The surface at stake is a patch of helices, strands and loops on a nuclear transport factor 2 family protein from Hyphomicrobiales, covered by a binder of 84 residues. Everything below, structures and outcomes alike, is a structure prediction model's expectation rather than a measurement, and real binding may differ.

Target sequence: MSRNYEAIREHYAGNDRGDLDAMLAPVTGQTVWREMEGSAYPGTYVGRGDIIAGVFQKIGTDWENYRFTLDRLIDGGDTIVAIGTYSGTFKKTGKAMSARVVHVWDMEDGHAARFEQFADTRMMEKATR
Starting binder: MSKLEKLEKVLKQYKRTMKMFKQIEKYYKKELEEAEERAKSADGDEKEKLRAELKKIEEAFEDFLKVRDEKKEEYREELKKLAQ

Backbone model:
Amino acid sequence: MSRNYEAIREHYAGNDRGDLDAMLAPVTGQTVWREMEGSAYPGTYVGRGDIIAGVFQKIGTDWENYRFTLDRLIDGGDTIVAIGTYSGTFKKTGKAMSARVVHVWDMEDGHAARFEQFADTRMMEKATR
Amino acid sequence: MSKLEKLEKVLKQYKRTMKMFKQIEKYYKKELEEAEERAKSADGDEKEKLRAELKKIEEAFEDFLKVRDEKKEEYREELKKLAQ
């Protein structure tokens, strides 16, 4: 398994234990992090601060027991693909969410140049209404 | 779900959320320290640019603290209702 694969595996392991440093280890000030249009927090976030404020912080506020469950991690060398499922309960509605998701990581020089989320946005949106 | 099961779930969610918020707070404090140092070490136009960046981080931290306090109060209210 490539060093890129191992780095991204640790990102997900860090997420499982709530370890922000491990989650952000592959992320630099130049990382372009794209949350899919139609998802909960759509947009493009650049660097750790934008990702924290625009995504992680809002997840912690808005959702109960929000989790990404990793099903498969694919080693494409400079491209790492994670396949899994988001789950959680949207606090304001009390509705549970379960959505299939794909994350694509484009790696450069041992860190993430880009992250892209592709998700079942209908399942996510239904929980918020 | 029983009242006890609901209480346990809320407490687990609270603990996880506060743990994440504490780490975010640590991140902002470190960013502020580094941004202050960079601004102090610079001169002229570069110093002015770095002071503007510092101000943006300060505003993001203030916003985060408000979110944290609001969420903490929300959990406290939910726990209070479950205790009644």

Two binder helices cover the site. On the first, Arg16, Lys19, Met20 and Gln23 meet the target's Asn15 to Met23 stretch, while Ile24 and Tyr27 reach its Ile52 and Gly49. On the second, Phe64 packs against target Gln57, Lys71 meets Thr61, and Glu74 and Glu78 lie near Lys91. The starting binder is the first "best design so far".

What happens with p.Lys19Tyr/p.Tyr27Val? Binder Lys19 hydrogen-bonds to the backbone of target Arg17; binder Tyr27 does the same with Gly49 and packs against Gly49 and Ile52.

Result: Predicted affinity falls, and the starting binder remains the reference. The model finds no dependable placement for the new side chains. Valine's smaller surface at 27 may cover the target less well, though the pair is not separated.

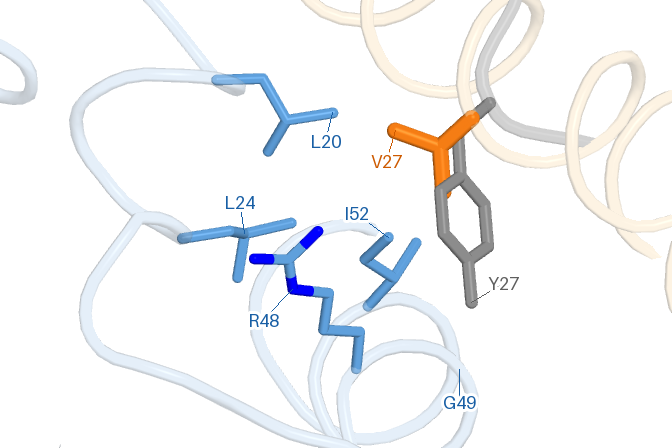
Binder p.Tyr27Val laid onto the earlier design's pose, with the old side chain gray, the new one orange and target residues Leu20, Leu24, Arg48, Gly49 and Ile52 blue. Dashes in these pictures mark polar contacts in a single prediction; a bond that most other predictions lack is treated as absent in the text.

How does p.Phe21Tyr/p.Ile24Ala/p.Lys71Asp compare? Binder Phe21 lightly touches target Gly60, Ile24 packs on Ile52, and Lys71 both packs on Thr61 and hydrogen-bonds to its backbone.

Result: This candidate scores below the best design so far, which stays as it is. Its interface is not reliably placed, so no new contacts can be read. Alanine offers less hydrophobic surface than isoleucine, one plausible cost among three substitutions.

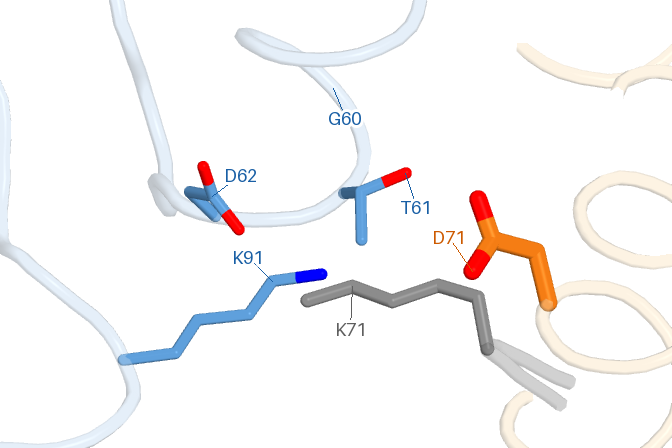
Binder p.Lys71Asp beside target residues Gly60, Thr61, Asp62 and Lys91.

What does p.Phe64Ile/p.Glu74Pro do? Both positions are on the second helix, where Phe64 packs on target Gln57 and Glu74 on target Lys91.

Result: The candidate is predicted to bind worse and is not carried forward. Neither new residue has a trustworthy position against the target. Proline fits poorly within a helix, which may contribute, but the phenylalanine change could matter too.

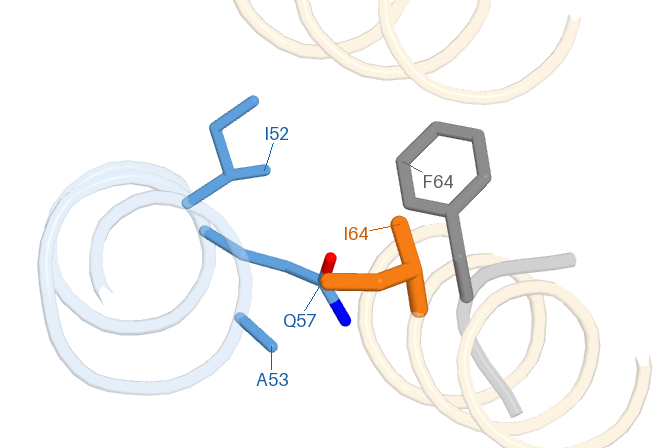
Binder p.Phe64Ile laid onto the earlier design's pose, near target residues Ile52, Ala53 and Gln57.

Can neighbouring tyrosines be replaced, as p.Tyr27Phe/p.Tyr28Ile? Binder Tyr27 packs on target Gly49 and Ile52 and hydrogen-bonds to the Gly49 backbone; Tyr28 makes light contact with Ile52, Ala53 and Gln57.

Result: Computed binding goes down, leaving the starting binder in place. The predicted arrangement is too uncertain to assign contacts. Losing the aromatic ring at 28 may hurt, but the two effects cannot be told apart.

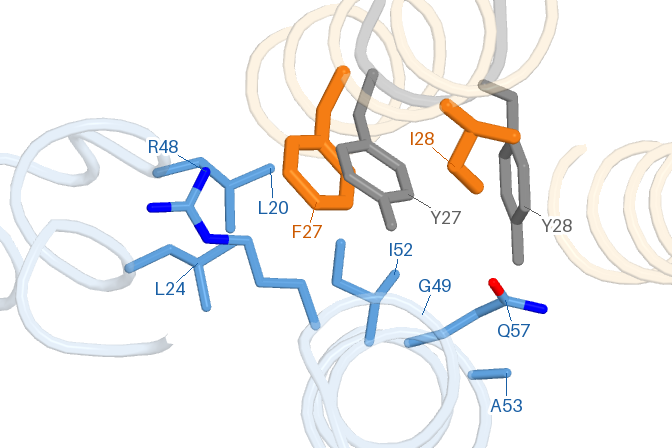
Binder p.Tyr27Phe/p.Tyr28Ile laid onto the earlier design's pose, with target residues Leu20, Leu24, Arg48, Gly49, Ile52, Ala53 and Gln57.

What follows from p.Phe21Gln/p.Gln23Leu/p.Lys71His? Phe21 grazes target Gly60. Gln23 packs on Asp19 and Leu20 and hydrogen-bonds to the backbone of Gly18 and Leu20. Lys71 packs on Thr61 and hydrogen-bonds to its backbone.

Result: The candidate scores worse, so the reference does not change. The model commits to no clear contacts for the three replacements. Polar glutamine removes hydrophobic surface at 21, a possible but unisolated cause.

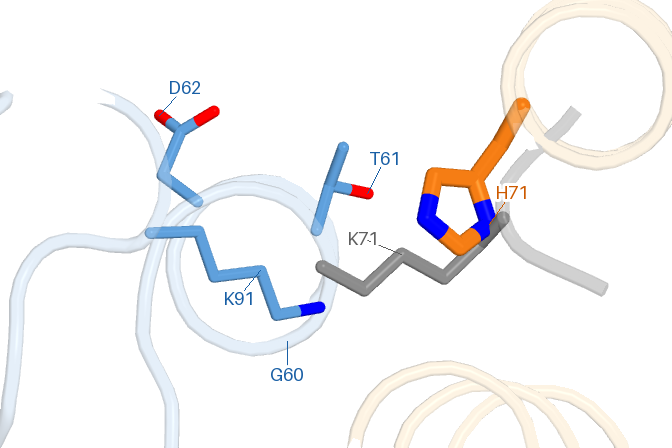
Binder p.Lys71His beside target residues Gly60, Thr61, Asp62 and Lys91.

And p.Gln23Arg/p.Glu74Lys? Here Gln23 has the target contacts just described, at Gly18, Asp19 and Leu20, and Glu74 packs on target Lys91.

Result: Predicted affinity falls again, and the starting binder is kept. No new contact is placed with confidence. Lysine at 74 would bring positive charge towards the target's positive Lys91, a likely penalty, although arginine at 23 may share the blame.

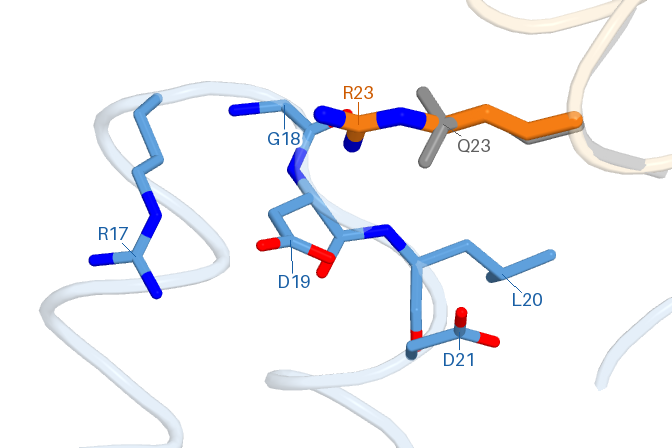
Binder p.Gln23Arg laid onto the earlier design's pose, near target residues Arg17, Gly18, Asp19, Leu20 and Asp21.

What does the single substitution p.Lys9Glu change? Binder Lys9, on the first helix, has no steady contact with the target.

Result: The candidate is predicted to bind better and becomes the best design so far. Glu9 makes only a slight contact with target Asn65. The two polar side chains are compatible, but so light a touch does not fully explain the gain.

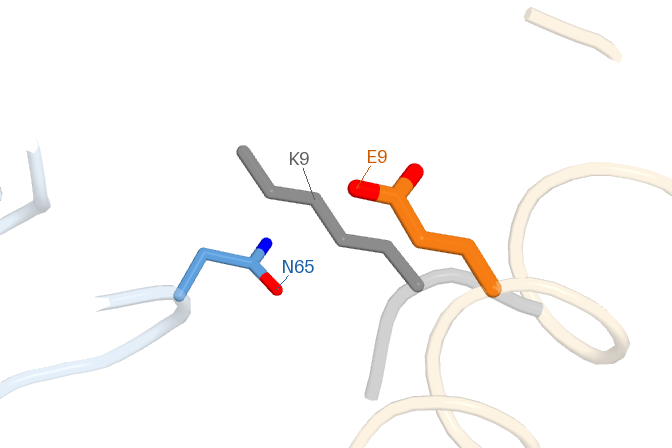
Binder p.Lys9Glu beside target residue Asn65.

Starting from that design, what does p.Gln23Gly/p.Tyr27Trp do? Gln23 packs on target Leu20 and hydrogen-bonds to the backbone of Gly18 and Leu20. Tyr27 packs on Arg48, Gly49 and Ile52 and hydrogen-bonds to the Gly49 backbone.

Result: Computed binding goes up by a large margin, and both substitutions are carried forward. Gly23 only skims Leu20. Trp27 loses the hydrogen bond but still packs on all three residues; its larger aromatic surface may help. Binder Met20 also gains a backbone-to-backbone hydrogen bond with target Gly18. The pair does not show how the credit divides.

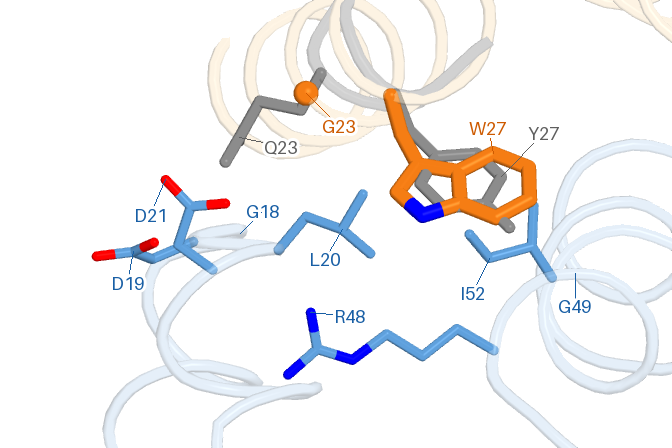
Binder p.Gln23Gly/p.Tyr27Trp with target residues Gly18, Asp19, Leu20, Asp21, Arg48, Gly49 and Ile52.

What if position 27 becomes acidic, as p.Trp27Glu? Binder Trp27 packs on target Arg48, Gly49 and Ile52.

Result: This candidate scores below the best design so far, which keeps Trp27. Glu27 forms a salt bridge with target Arg48 and packs on Ile52, but sits near the like-charged Asp21. The lost aromatic surface probably outweighs the salt bridge. As a single substitution, this isolates a predicted preference for tryptophan over glutamate.

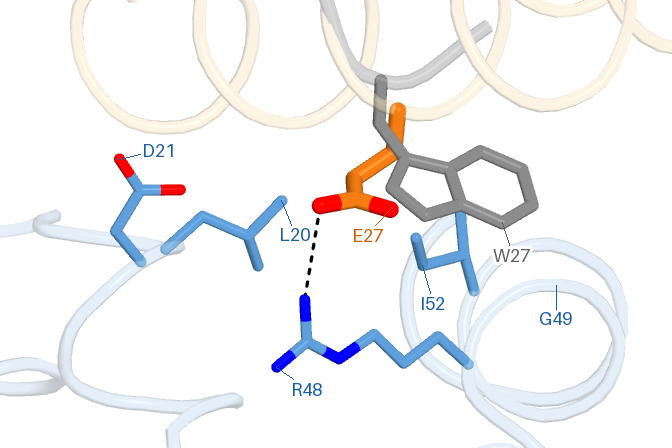
Binder p.Trp27Glu with target residues Leu20, Asp21, Arg48, Gly49 and Ile52.

How does p.Lys19Leu/p.Tyr28Phe fare? Binder Lys19 packs on target Gly18 and Asp19 but lies near like-charged Arg17; Tyr28 hydrogen-bonds to target Gln57.

Result: Predicted affinity falls sharply, and neither substitution is kept. The interface is left unresolved, so the contacts offer no secure explanation and the pair does not reveal which change is responsible.

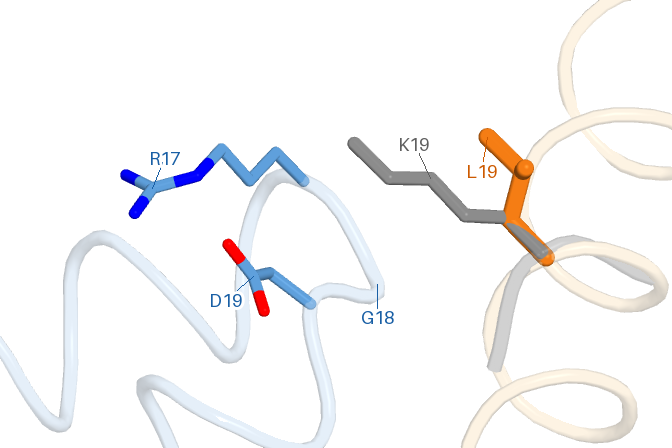
Binder p.Lys19Leu laid onto the earlier design's pose, near target residues Arg17, Gly18 and Asp19.

What does p.Gly23Gln/p.Leu82Ile do? Binder Gly23 barely meets target Leu20, and Leu82 has no steady target contact.

Result: The candidate is predicted to bind far worse, so Gly23 and Leu82 stay. Yet Gln23 regains packing on Leu20 and hydrogen bonds to the backbone of Gly18 and Leu20, while Ile82 touches nothing steadily. Binder Arg16 loses a hydrogen bond to target Asn15. These shifts do not clearly account for so large a drop.

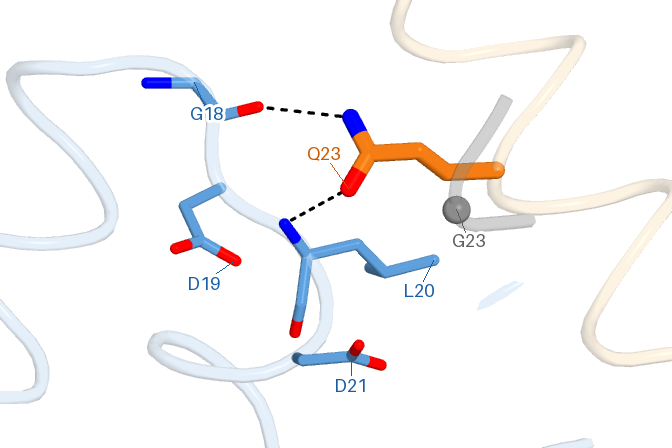
Binder p.Gly23Gln with target residues Gly18, Asp19, Leu20 and Asp21.

Next, p.Arg16Ala/p.Met20Ile/p.Glu74Arg. What changes? Arg16 packs on target Gly18 and hydrogen-bonds to Asn15, including its backbone. Met20 packs on Gly18 and Met23 and shares a backbone-to-backbone hydrogen bond with Gly18. Glu74 forms a salt bridge with Lys91.

Result: Computed binding goes down steeply; the best design so far is unchanged. None of the three new residues is placed convincingly. Alanine cannot supply arginine's side-chain hydrogen bonds, a probable loss, but the other substitutions may also matter.

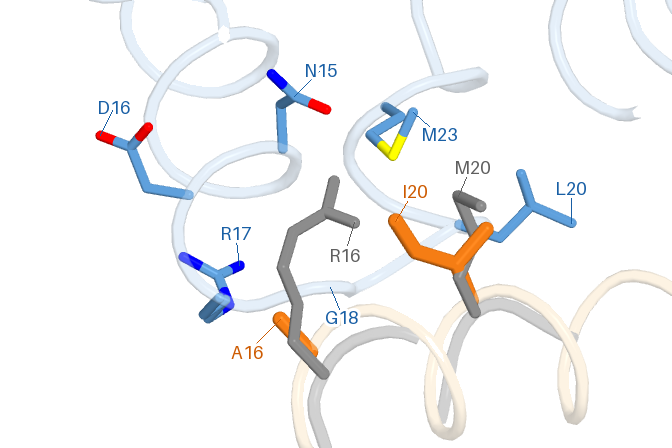
Binder p.Arg16Ala/p.Met20Ile with target residues Asn15, Asp16, Arg17, Gly18, Leu20 and Met23.

What about p.Met20Asn/p.Asp63Tyr? Met20 has the contacts with target Gly18 and Met23 described above; Asp63 has no steady contact.

Result: The candidate scores far below its reference and is set aside. Its contacts cannot be assigned. Polar asparagine probably suits the neighbourhood of target Met23 less well than methionine, though tyrosine at 63 is not ruled out as a cause.

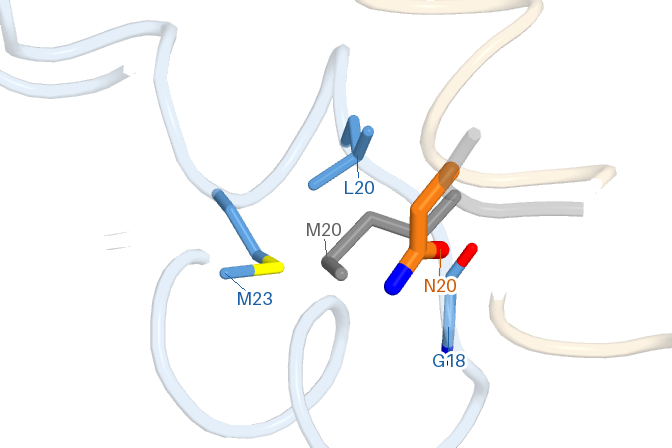
Binder p.Met20Asn with target residues Gly18, Leu20 and Met23.

How does p.Met20Leu/p.Val67Asp behave? Met20 packs on target Gly18 and Met23 and keeps its backbone link to Gly18, while Val67 brushes Gln57 and Thr61.

Result: Predicted affinity rises, and both substitutions join the best design so far. Leu20 preserves those contacts and adds packing on target Leu20. Asp67 packs on Thr61 and hydrogen-bonds to Gln57, something valine's side chain cannot do and a likely benefit. Binder Lys71 loses its contacts with Gly60, and the two substitutions remain unseparated.

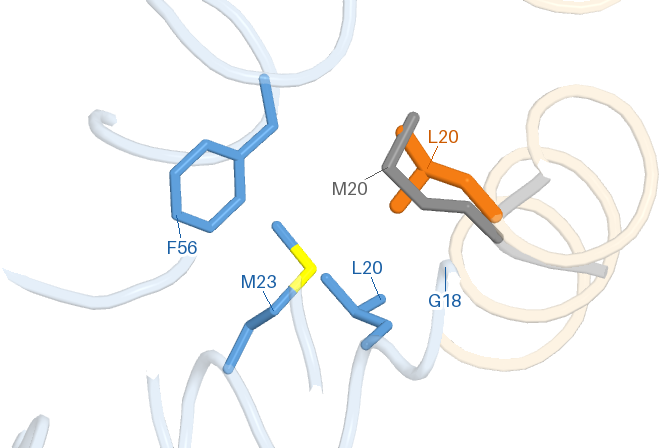
Binder p.Met20Leu with target residues Gly18, Leu20, Met23 and Phe56.

What does p.Gln13Asn/p.Tyr28Phe/p.Leu79Phe do? Gln13 packs on target Asn65, Tyr28 hydrogen-bonds to Gln57, and Leu79 has no steady contact.

Result: This candidate is predicted to bind better and becomes the new reference. Asn13 still packs on Asn65, Phe28 only lightly meets Gln57, and Phe79 remains without steady contact. Binder Arg16 gains hydrogen bonds to the backbone of target Asp16 and Tyr66, which may help, but no single substitution earns the credit.

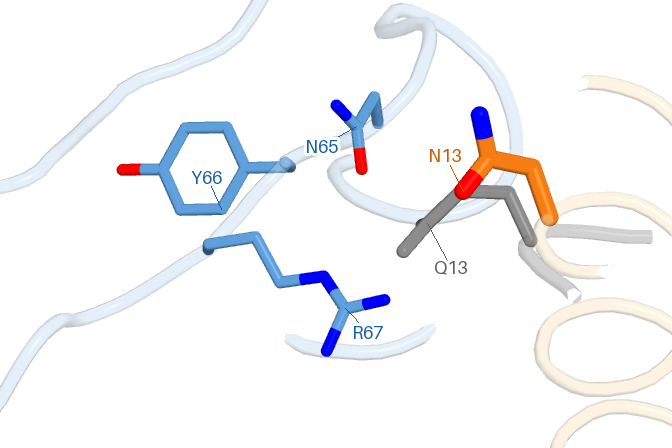
Binder p.Gln13Asn with target residues Asn65, Tyr66 and Arg67.

Finally, what does p.Lys19Leu do alone? Binder Lys19 packs on target Gly18 and Asp19, close to like-charged Arg17.

Result: Computed binding is about the same, so Lys19 is retained. Leu19 packs on Gly18 only. Relief from the nearby positive charge may offset the lost Asp19 contact.

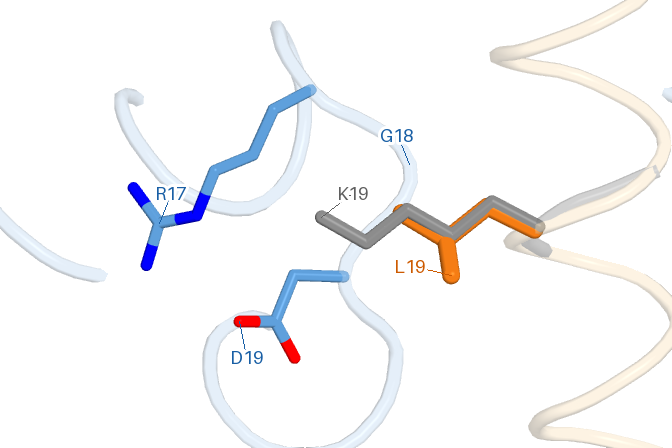
Binder p.Lys19Leu with target residues Arg17, Gly18 and Asp19.

The overall best is therefore the design carrying p.Lys9Glu, p.Gln13Asn, p.Met20Leu, p.Gln23Gly, p.Tyr27Trp, p.Tyr28Phe, p.Val67Asp and p.Leu79Phe. It is predicted to bind far better than the starting binder.

Final binder: MSKLEKLEEVLKNYKRTMKLFKGIEKWFKKELEEAEERAKSADGDEKEKLRAELKKIEEAFEDFLKDRDEKKEEYREEFKKLAQ

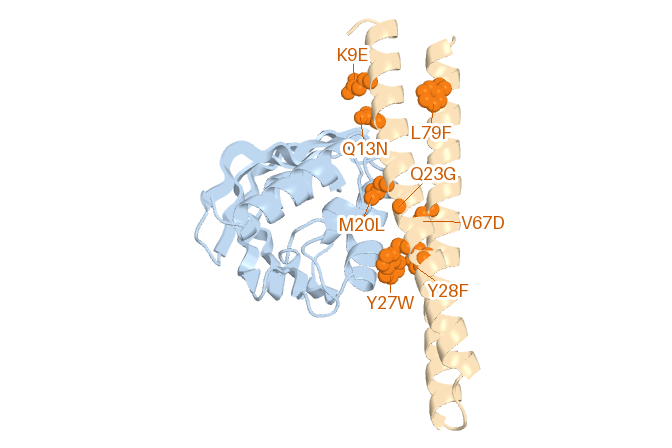
The whole final complex, with the target pale blue, the binder pale orange and the side chains that differ from the start as orange spheres.

What does this target want from a binder? The predictions favor a broad aromatic residue at binder position 27, against target Arg48, Gly49 and Ile52: tryptophan clearly outscores glutamate, while valine and phenylalanine fall short only in mixed candidates. Position 20 appears to want a hydrophobic side chain near target Leu20 and Met23, with leucine favored; isoleucine and asparagine fare badly, but in company. Glycine at 23 belongs to the strongest gain, and restoring glutamine coincides with a steep loss, though neither test isolates it.

Polar positions matter too. Arg16 reaches the backbone of target Asn15, Asp16 and Tyr66, Glu9 and Asn13 meet Asn65, and Asp67 hydrogen-bonds to Gln57. Keeping Lys71 near Thr61 and acidic Glu74 near Lys91 is sensible; lysine, arginine and proline at 74 all appear in losing candidates, never alone. Position 19 tolerates lysine or leucine in the final setting. At 28, phenylalanine appears in both a losing and a winning candidate, so its effect seems to depend on its surroundings. The predictions advise against trading aromatic surface at 27 for a salt bridge, placing positive charge by Lys91, or judging a substitution by its number of contacts alone.